Recognition of Ribonuclease VapC by an Antibody Fv

A phenylalanine on a helix of the bacterial ribonuclease VapC offers an antibody a broad hydrophobic face, with prolines and charged side chains nearby. This study follows substitutions in an Fv directed at that site. All structures and effects on binding described here are computed, and none is measured.

The target sequence: MITAVDSSVLLDVFLPDPDHGPASAAALRRCLAEGSLIACDVVWAEVAPRFPSEDLVRRAMGELGVAFVAQDEETALLAGSAWRAYRRAGGRRERLVPGFLVGAHARLRADRLLTRDRGFYRRWFRGLRLVEPTP

The starting Fv: VH: EVQLVESGGGLVQPGGSLRLSCAASGFTFSDYAMHWVRQAPGKGLEWVAGIYPSSGSTYYADSVKGRFTISADTSKNTAYLQMNSLRAEDTAVYYCARYDVNGVLYVDYWGQGTLVTVSS VL: DIQMTQSPSSLSASVGDRVTITCRASQFILSIFLAWYQQKPGKAPKLLIYGASSLQSGVPSRFSGSGSGTDFTLTISSLQPEDFATYYCQQDRHAYLTFGQGTKVEIK

The two are predicted to dock like this:
């Protein structure tokens, strides 16, 4: 089973967040034990500024078992489709929200998405299985 | 130059209270977590408490939870440790430590320490 | 709770010796949270190694760190007179810091 993970869960571990960190760390371990973990380029870019060097980012992600899996044409076009649906529903943002890229990537390259933001992904990515950290 | 200066240590009776201060200079105080680490005579290092001034979040070792309170005043660049219900086992040198939260998490600067002695 | 166990608790060595100190975590930890400190008597600790293997600015290159998972090592390639001190490993799990019990390095 392939689990995509978003930056909220990873940052709970890397900040660290003492309130959310334990649950997010446990969820990452469980999801890795059930298969593999992946994260797209947007997630890597959101996490990287927490580290003083690229070497340390690579080591941290590698030790968690999180593989880099880039966006491609299919994931980009799905993100654009979800963005269009957002605009048609009255969404007023001028630029594509990074969550559309994360959701599209998870929908097409993974079996589920590990996130703390279920509402956004449930609304814009129907059929995407969601998993969240549990206390 | 980064400096951390602890003060407020001294002799106190069991059950007493003491307030430690850590005056910080040479860096943007709100960008760092501040921690207290203690060392009993002839013993190793023991973490006591931490605070993230930007969020106000506080964390405590089980041995001091409910008795000690860490706080910070960003306008004075100062962290505090309020120690209540002191016990003989709280006797130690108390270090203030700066904790980098903008990268890999580690203590990069230590104060000189202030001695707290809890004795009848 | 994660316990950090250092080995040995003390050692005696001569100037020029290669010294190896180990630190074992009771559970898996990320190497980015593993640090090594040096403390001389009557002084505050001083950071040597962060991220398990990254050398802090101003620390001599004879110091090195390695390891991942549960097993970590501090190595001094050629011991100098100023290196006689107590060494501590430290980890940060969810903002709760834990130190090893220390390893005292003494002159033989």
């Amino acid at each position: 089973m392939i689990t995509a993970v978003d930056s909220s869960v990873l940052l709970d571990v890397f900040l660290p967040d003492p309130d959310h960190g334990p649950a997010s760390a446990a969820a990452l371990r469980r999801c890795l034990a059930e298969g593999s973990l992946i994260a797209c380029d947007v997630v890597w870019a959101e996490v990287a500024p927490r580290f003083p060097s690229e070497d340390l980012v690579r080591r941290a992600m590698g030790e968690l078992g999180v593989a880099f899996v880039a966006q491609d044409e299919e994931t980009a076009l799905l993100a654009g489709s979800a963005w269009r649906a957002y605009r048609r529903a009255g969404g007023r943002r001028e630029r594509l929200v990074p969550g559309f890229l994360v959701g599209a990537h998870a929908r097409l390259r993974a079996d589920r998405l590990l996130t703390r933001d279920r509402g956004f992904y449930r609304r814009w990515f129907r059929g995407l299985r969601l998993v969240e950290p549990t206390p | 130059e980064v400096q951390l200066v602890e003060s407020g240590g001294g002799l106190v009776q069991p059950g007493g209270s003491l307030r430690l201060s850590c005056a910080a200079s040479g860096f943007t105080f709100s960008d760092y977590a501040m921690h207290w680490v203690r060392q009993a005579p002839g013993k190793g290092l023991e973490w006591v408490a931490g605070i993230y001034p930007s969020s106000g979040s506080t964390y405590y070792a089980d041995s001091v939870k409910g008795r000690f309170t860490i706080s910070a005043d960003t306008s004075k660049n100062t962290a505090y440790l309020q120690m209540n219900s002191l016990r003989a086992e709280d006797t130690a040198v108390y270090y203030c430590a700066r904790y980098d939260v903008n990268g890999v998490l580690y203590v990069d600067y230590w104060g000189q320490g202030t001695l707290v002695t809890v004795s009848s | 709770d994660i316990q950090m166990t250092q080995s040995p608790s003390s050692l005696s060595a001569s100037v020029g010796d290669r010294v190896t100190i180990t630190c074992r975590a009771s559970q898996f930890i990320l190497s980015i949270f593993l640090a090594w400190y040096q403390q001389k008597p009557g002084k505050a600790p001083k950071l040597l190694i962060y991220g398990a293997s990254s050398l802090q600015s101003g620390v001599p290159s004879r110091f090195s760190g390695s390891g991942s998972g549960t097993d970590f090592t501090l190595t001094i390639s050629s011991l100098q007179p100023e290196d006689f001190a107590t060494y501590y490993c430290q980890q940060d799990r969810h903002a709760y810091l834990t130190f090893g019990q220390g390893t005292k390095v003494e002159i033989k």

Residues are numbered sequentially along each chain, not by an antibody convention. In the starting model, light-chain L30, I32 and F33 gather around target F14. Light-chain S31 hydrogen-bonds to target E63, and light-chain G51 and S53 to target R59. Light-chain H94 rests on target G21 and P22, while light-chain A95 and heavy-chain Y59 meet target P18. Each candidate is made from the best design so far, the incumbent, and judged against it.

The first candidate, heavy-chain G103T with light-chain S31Y/F33L/S53D, is predicted to bind far less strongly. It yields no reliable pose, so only the old contacts can be read. The light-chain substitutions alter partners of target E63, F14 and R59 at once, and the loss cannot be assigned to any one change.

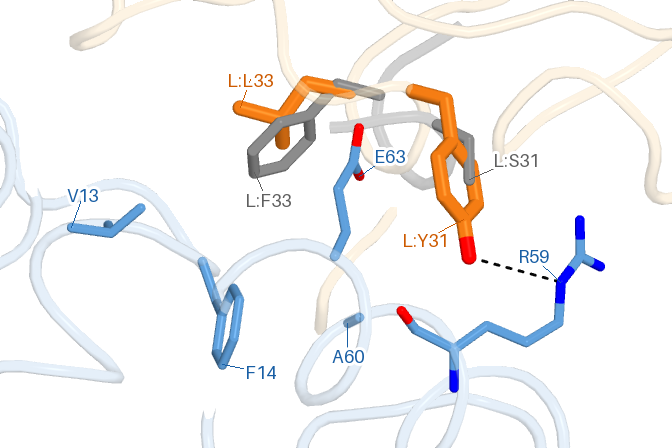
Light-chain S31Y/F33L is shown with old side chains in gray, new ones in orange, and target residues including F14, R59 and E63 in blue. Throughout, dashed lines are the polar contacts of just the one model drawn; the text goes by what most predictions agree on, which may be fewer bonds.

When heavy-chain G103D and light-chain S54K/D92L/H94L are applied, binding is expected to weaken sharply. Of the replaced residues, only light-chain H94 packs against the target, at G21 and P22; the others merely graze it. The new complex is too uncertain to interpret, and the starting design remains the incumbent.

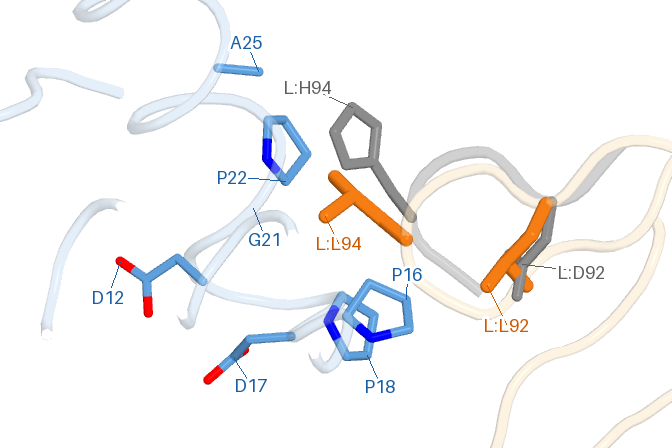
Light-chain D92L/H94L is overlaid on the earlier pose near target P16, P18, G21 and P22.

The light-chain A95G variant is predicted to bind the target better. Alanine in this CDR-L3 position packs against target P18, whereas glycine only brushes P16 and P18, so direct contact does not explain the gain. Removing the methyl group may let the loop settle more comfortably beside the rigid prolines. A95G is carried forward.

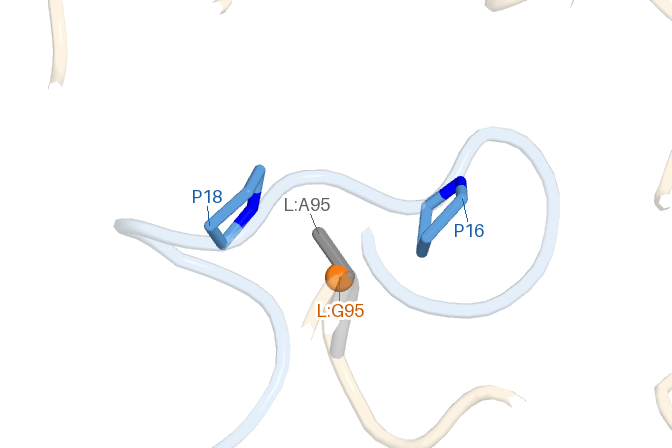
Light-chain A95G is shown beside target P16 and P18.

The light-chain H94F variant is computed to bind much less strongly. The phenyl ring keeps the histidine's contacts with target G21 and P22 and adds P16 and A25. Elsewhere, heavy-chain L105 trades target F51 for P16, and light-chain F33 loses P16, although new contacts form with target P52 and R59. The ring may unsettle neighboring loops in this background. The incumbent keeps its histidine.

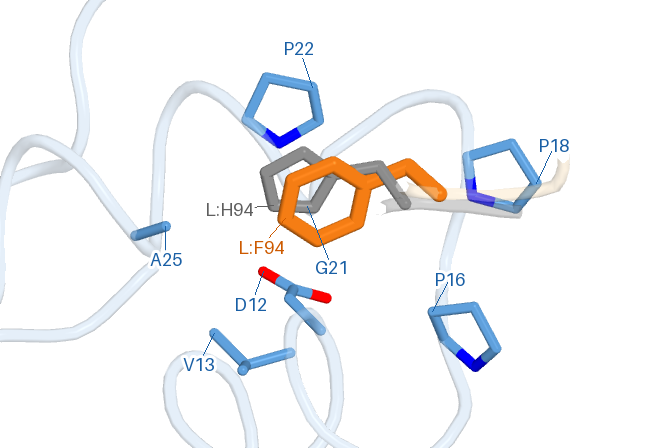
Light-chain H94F is shown with target P16, G21, P22 and A25.

When heavy-chain G103D is applied alone, predicted binding weakens greatly. Glycine and aspartate both skim target R50, F51 and P52 from CDR-H3. The acid gains no salt bridge to R50, and light-chain Y50 loses its packing on target P52. A plausible reading is that this turn needs glycine's small size or backbone freedom. The substitution is dropped.

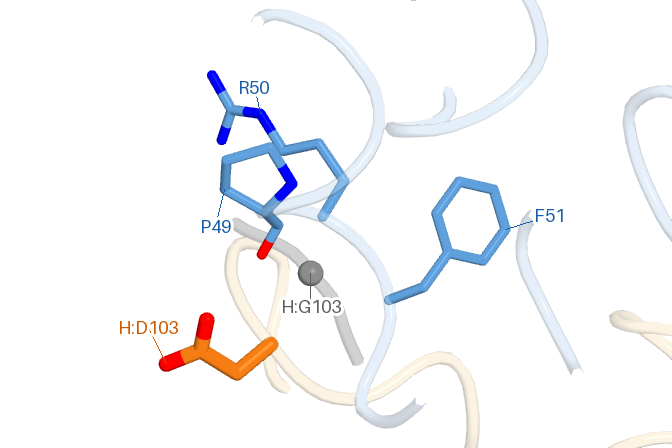
Heavy-chain G103D is shown near target P49, R50 and F51.

The variant combining heavy-chain L105N with light-chain Y50R/A52R/G95L is predicted to bind far worse. In the incumbent, heavy-chain L105 lies against target F51, and light-chain Y50, a framework residue, covers target P52 and L56. Polar replacements would suit that hydrophobic patch poorly, and light-chain A52R could bring a like charge toward target R59. Without a dependable pose these remain conjectures, and the incumbent stands.

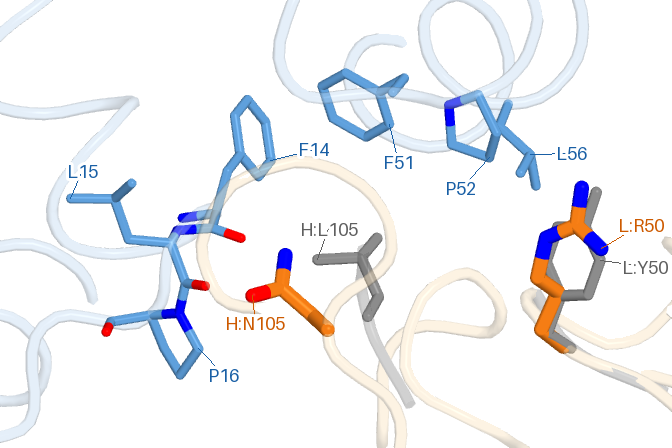
Heavy-chain L105N and light-chain Y50R are overlaid on the earlier pose near target F51, P52 and L56.

The light-chain S54D variant is predicted to bind less strongly. The CDR-L2 serine hardly reaches target L56, while aspartate packs against it and forms a salt bridge with target R59. However, light-chain F33 loses target F14 and P16, and CDR-H3 shifts its packing. The new ion pair seems not to repay that disturbance, and the serine stays.

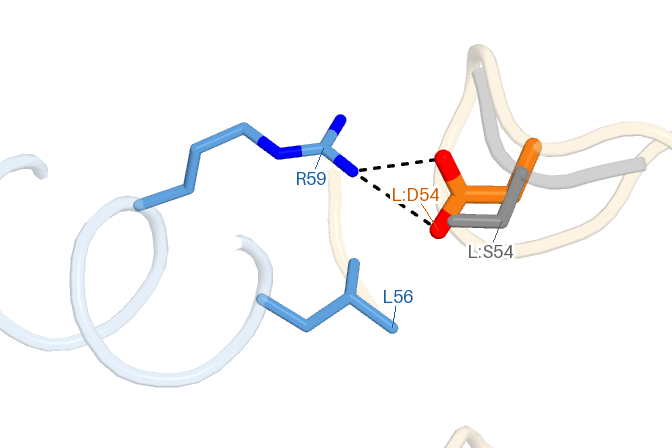
Light-chain S54D is shown with target L56 and R59.

When heavy-chain Y99D/D100Y and light-chain D92S/H94F are applied, contact with the target is expected to strengthen. Heavy-chain position 99 gives up its packing on target P16, and neither new heavy-chain residue holds a steady contact. Light-chain S92, like the aspartate before it, only grazes P16, while light-chain F94 covers target G21, P22 and A25.

Further along CDR-H3, heavy-chain L105 leaves target F51, but heavy-chain V104 gains target F14, and both it and heavy-chain N102 form backbone hydrogen bonds with target R50. The substitutions may therefore act by reshaping the loop. H94F, unfavorable alone, is accommodated in this company, though no single change can take the credit. All four pass into the new incumbent.

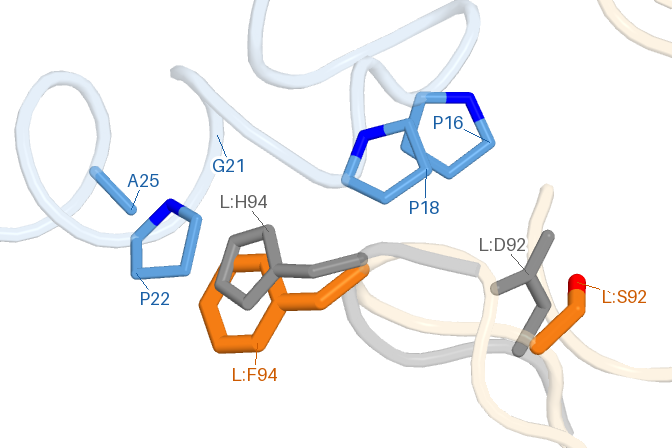
Light-chain D92S/H94F is shown with target P16, G21, P22 and A25.

The variant with heavy-chain Y52F/Y59A and light-chain I32V/G95D is computed to bind much worse. In CDR-H2, heavy-chain F52 still packs on target P18, but A59 loses both that proline and the tyrosine's hydrogen bond to target D19. Light-chain V32 gains target L56 but no longer reaches F14, and light-chain D95 just brushes target P18. The shortened side chains are likely contributors, and nothing is retained.

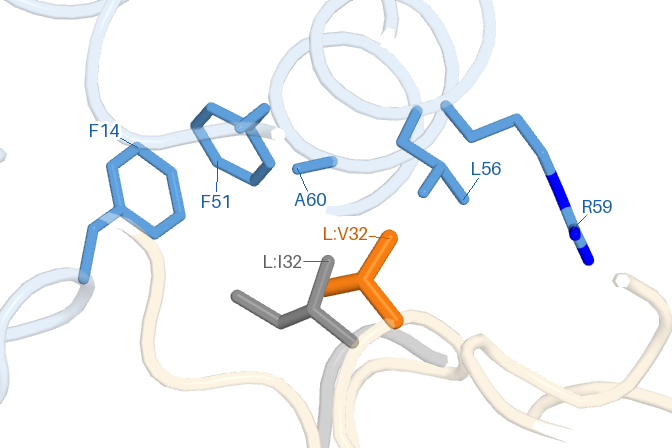
Light-chain I32V is shown among target F14, F51, L56 and A60.

The light-chain Y96L variant is expected to bind about as strongly as the incumbent. Neither side chain makes lasting contact with the target, which is consistent with a tolerant position in CDR-L3. The tyrosine stays.

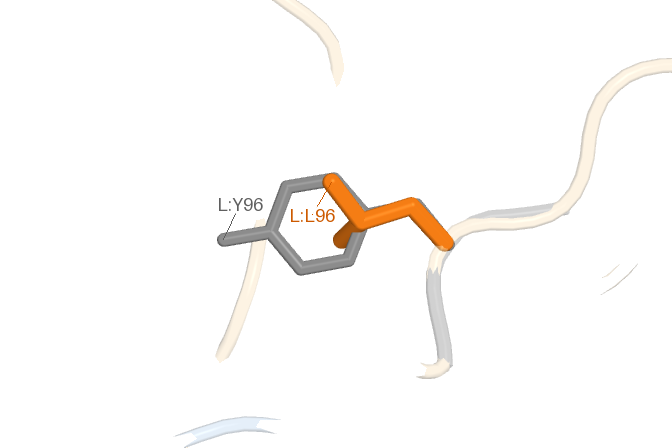
Light-chain Y96L is shown with no target residue close enough to draw.

When heavy-chain G103Y and light-chain I29K/S31Y/F94W are applied, modelled binding falls steeply, and no trustworthy pose emerges. Tyrosines replace both the CDR-H3 glycine and the serine that bonds to target E63, while tryptophan enlarges the ring facing target G21, P22 and A25. Crowding is a possible cause. The incumbent is unchanged.

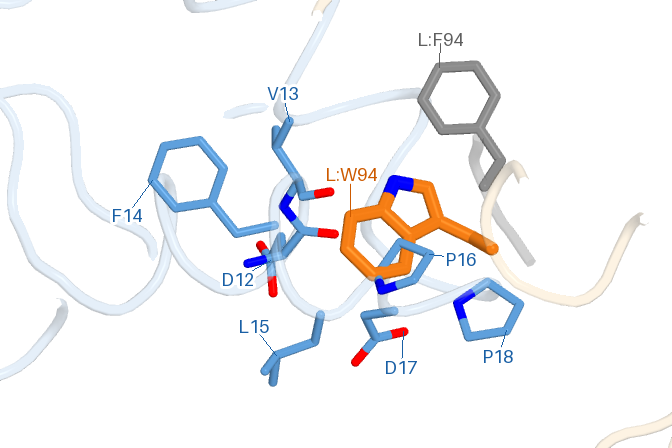
Light-chain F94W is overlaid on the earlier pose beside target residues D12 through P18.

The light-chain S31E variant is predicted to bind far worse. The incumbent's serine lies against target R59 and holds target E63 through backbone and side-chain hydrogen bonds. The variant cannot be placed with confidence, but a longer, negatively charged side chain would presumably repel E63 and disrupt this close pairing. Serine is kept.

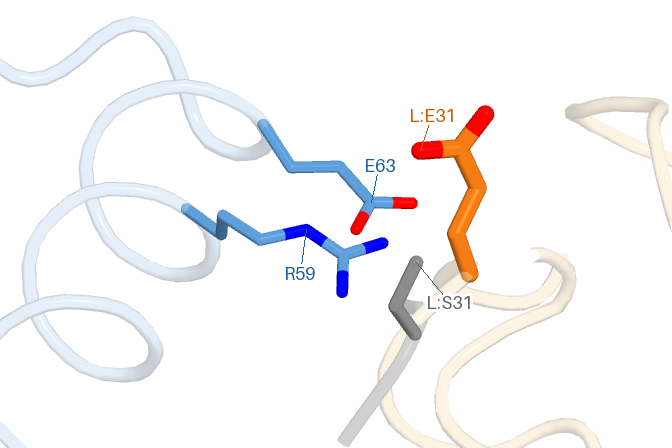
Light-chain S31E is shown with target R59 and E63.

The candidate with heavy-chain N102G/G103Y and light-chain S31A/G51S is computed to bind far less strongly. Alanine lacks the hydroxyl that serine offers target E63, two glycines near the interface acquire side chains, and a partner of target R50 becomes more flexible. No settled pose is available to separate these effects, and the candidate is set aside.

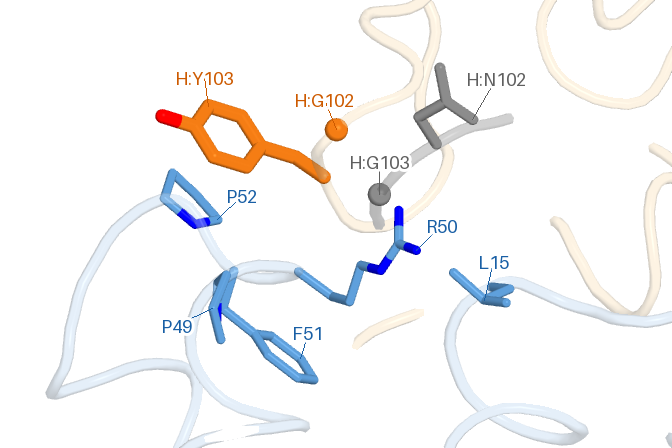
Heavy-chain N102G/G103Y is shown near target L15, R50, F51 and P52.

When heavy-chain G103S/V104G and light-chain G95T/L97W are applied, binding is expected to weaken markedly. Heavy-chain G104 loses the valine's packing on target F14 and F51 and its backbone bond to R50, and CDR-H2 loses contacts with target P18 and D19. Light-chain T95 packs on target P16, while W97 finds no steady partner. New contacts with target P52 and R59 apparently do not compensate, and the incumbent holds.

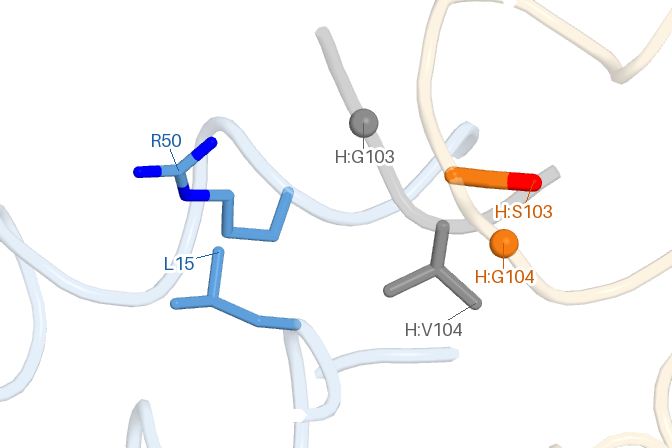
Heavy-chain G103S/V104G is shown near target L15 and R50, with the old binder overlaid on the new pose.

The best design carries heavy-chain Y99D/D100Y and light-chain D92S/H94F/A95G. It has a confidently modelled interface and is predicted to bind far better than the start.

Its sequence: VH: EVQLVESGGGLVQPGGSLRLSCAASGFTFSDYAMHWVRQAPGKGLEWVAGIYPSSGSTYYADSVKGRFTISADTSKNTAYLQMNSLRAEDTAVYYCARDYVNGVLYVDYWGQGTLVTVSS VL: DIQMTQSPSSLSASVGDRVTITCRASQFILSIFLAWYQQKPGKAPKLLIYGASSLQSGVPSRFSGSGSGTDFTLTISSLQPEDFATYYCQQSRFGYLTFGQGTKVEIK

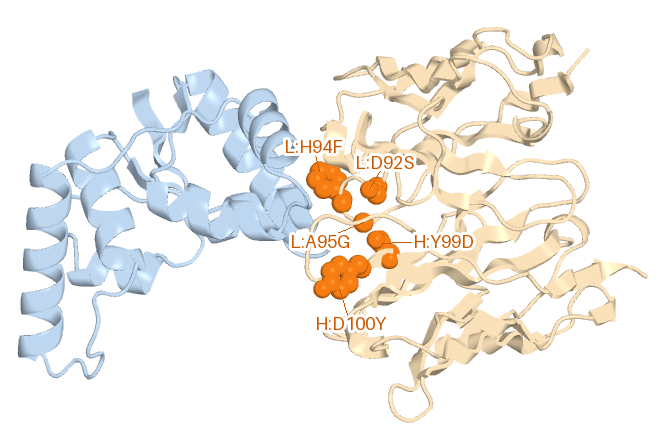
The whole final complex is shown with the target in pale blue, the binder in pale orange, and side chains that differ from the start as orange spheres.

The predictions favor a hydrophobic enclosure for target F14, built from light-chain L30, I32 and F33 and heavy-chain V104. Aromatic rings cover the target's prolines: heavy-chain Y52 and Y59 at P18, light-chain Y50 at P52, and light-chain F94 at P22, the last favored only with its accompanying substitutions. Neutral polar groups meet the target's charged residues, with light-chain S31 bonding to E63, light-chain S53 to R59, and heavy-chain S57 and Y59 to D19, while heavy-chain N102 and V104 make backbone bonds with R50.

The predictions also favor glycine at heavy-chain 103 and light-chain 95. They disfavor acids at heavy-chain 103 and light-chain 31 and 54, even where a salt bridge forms. On the weaker evidence of combined substitutions, they also disfavor bulk at light-chain 31 and shorter or more polar replacements for the side chains that cover target F14, P18 and F51.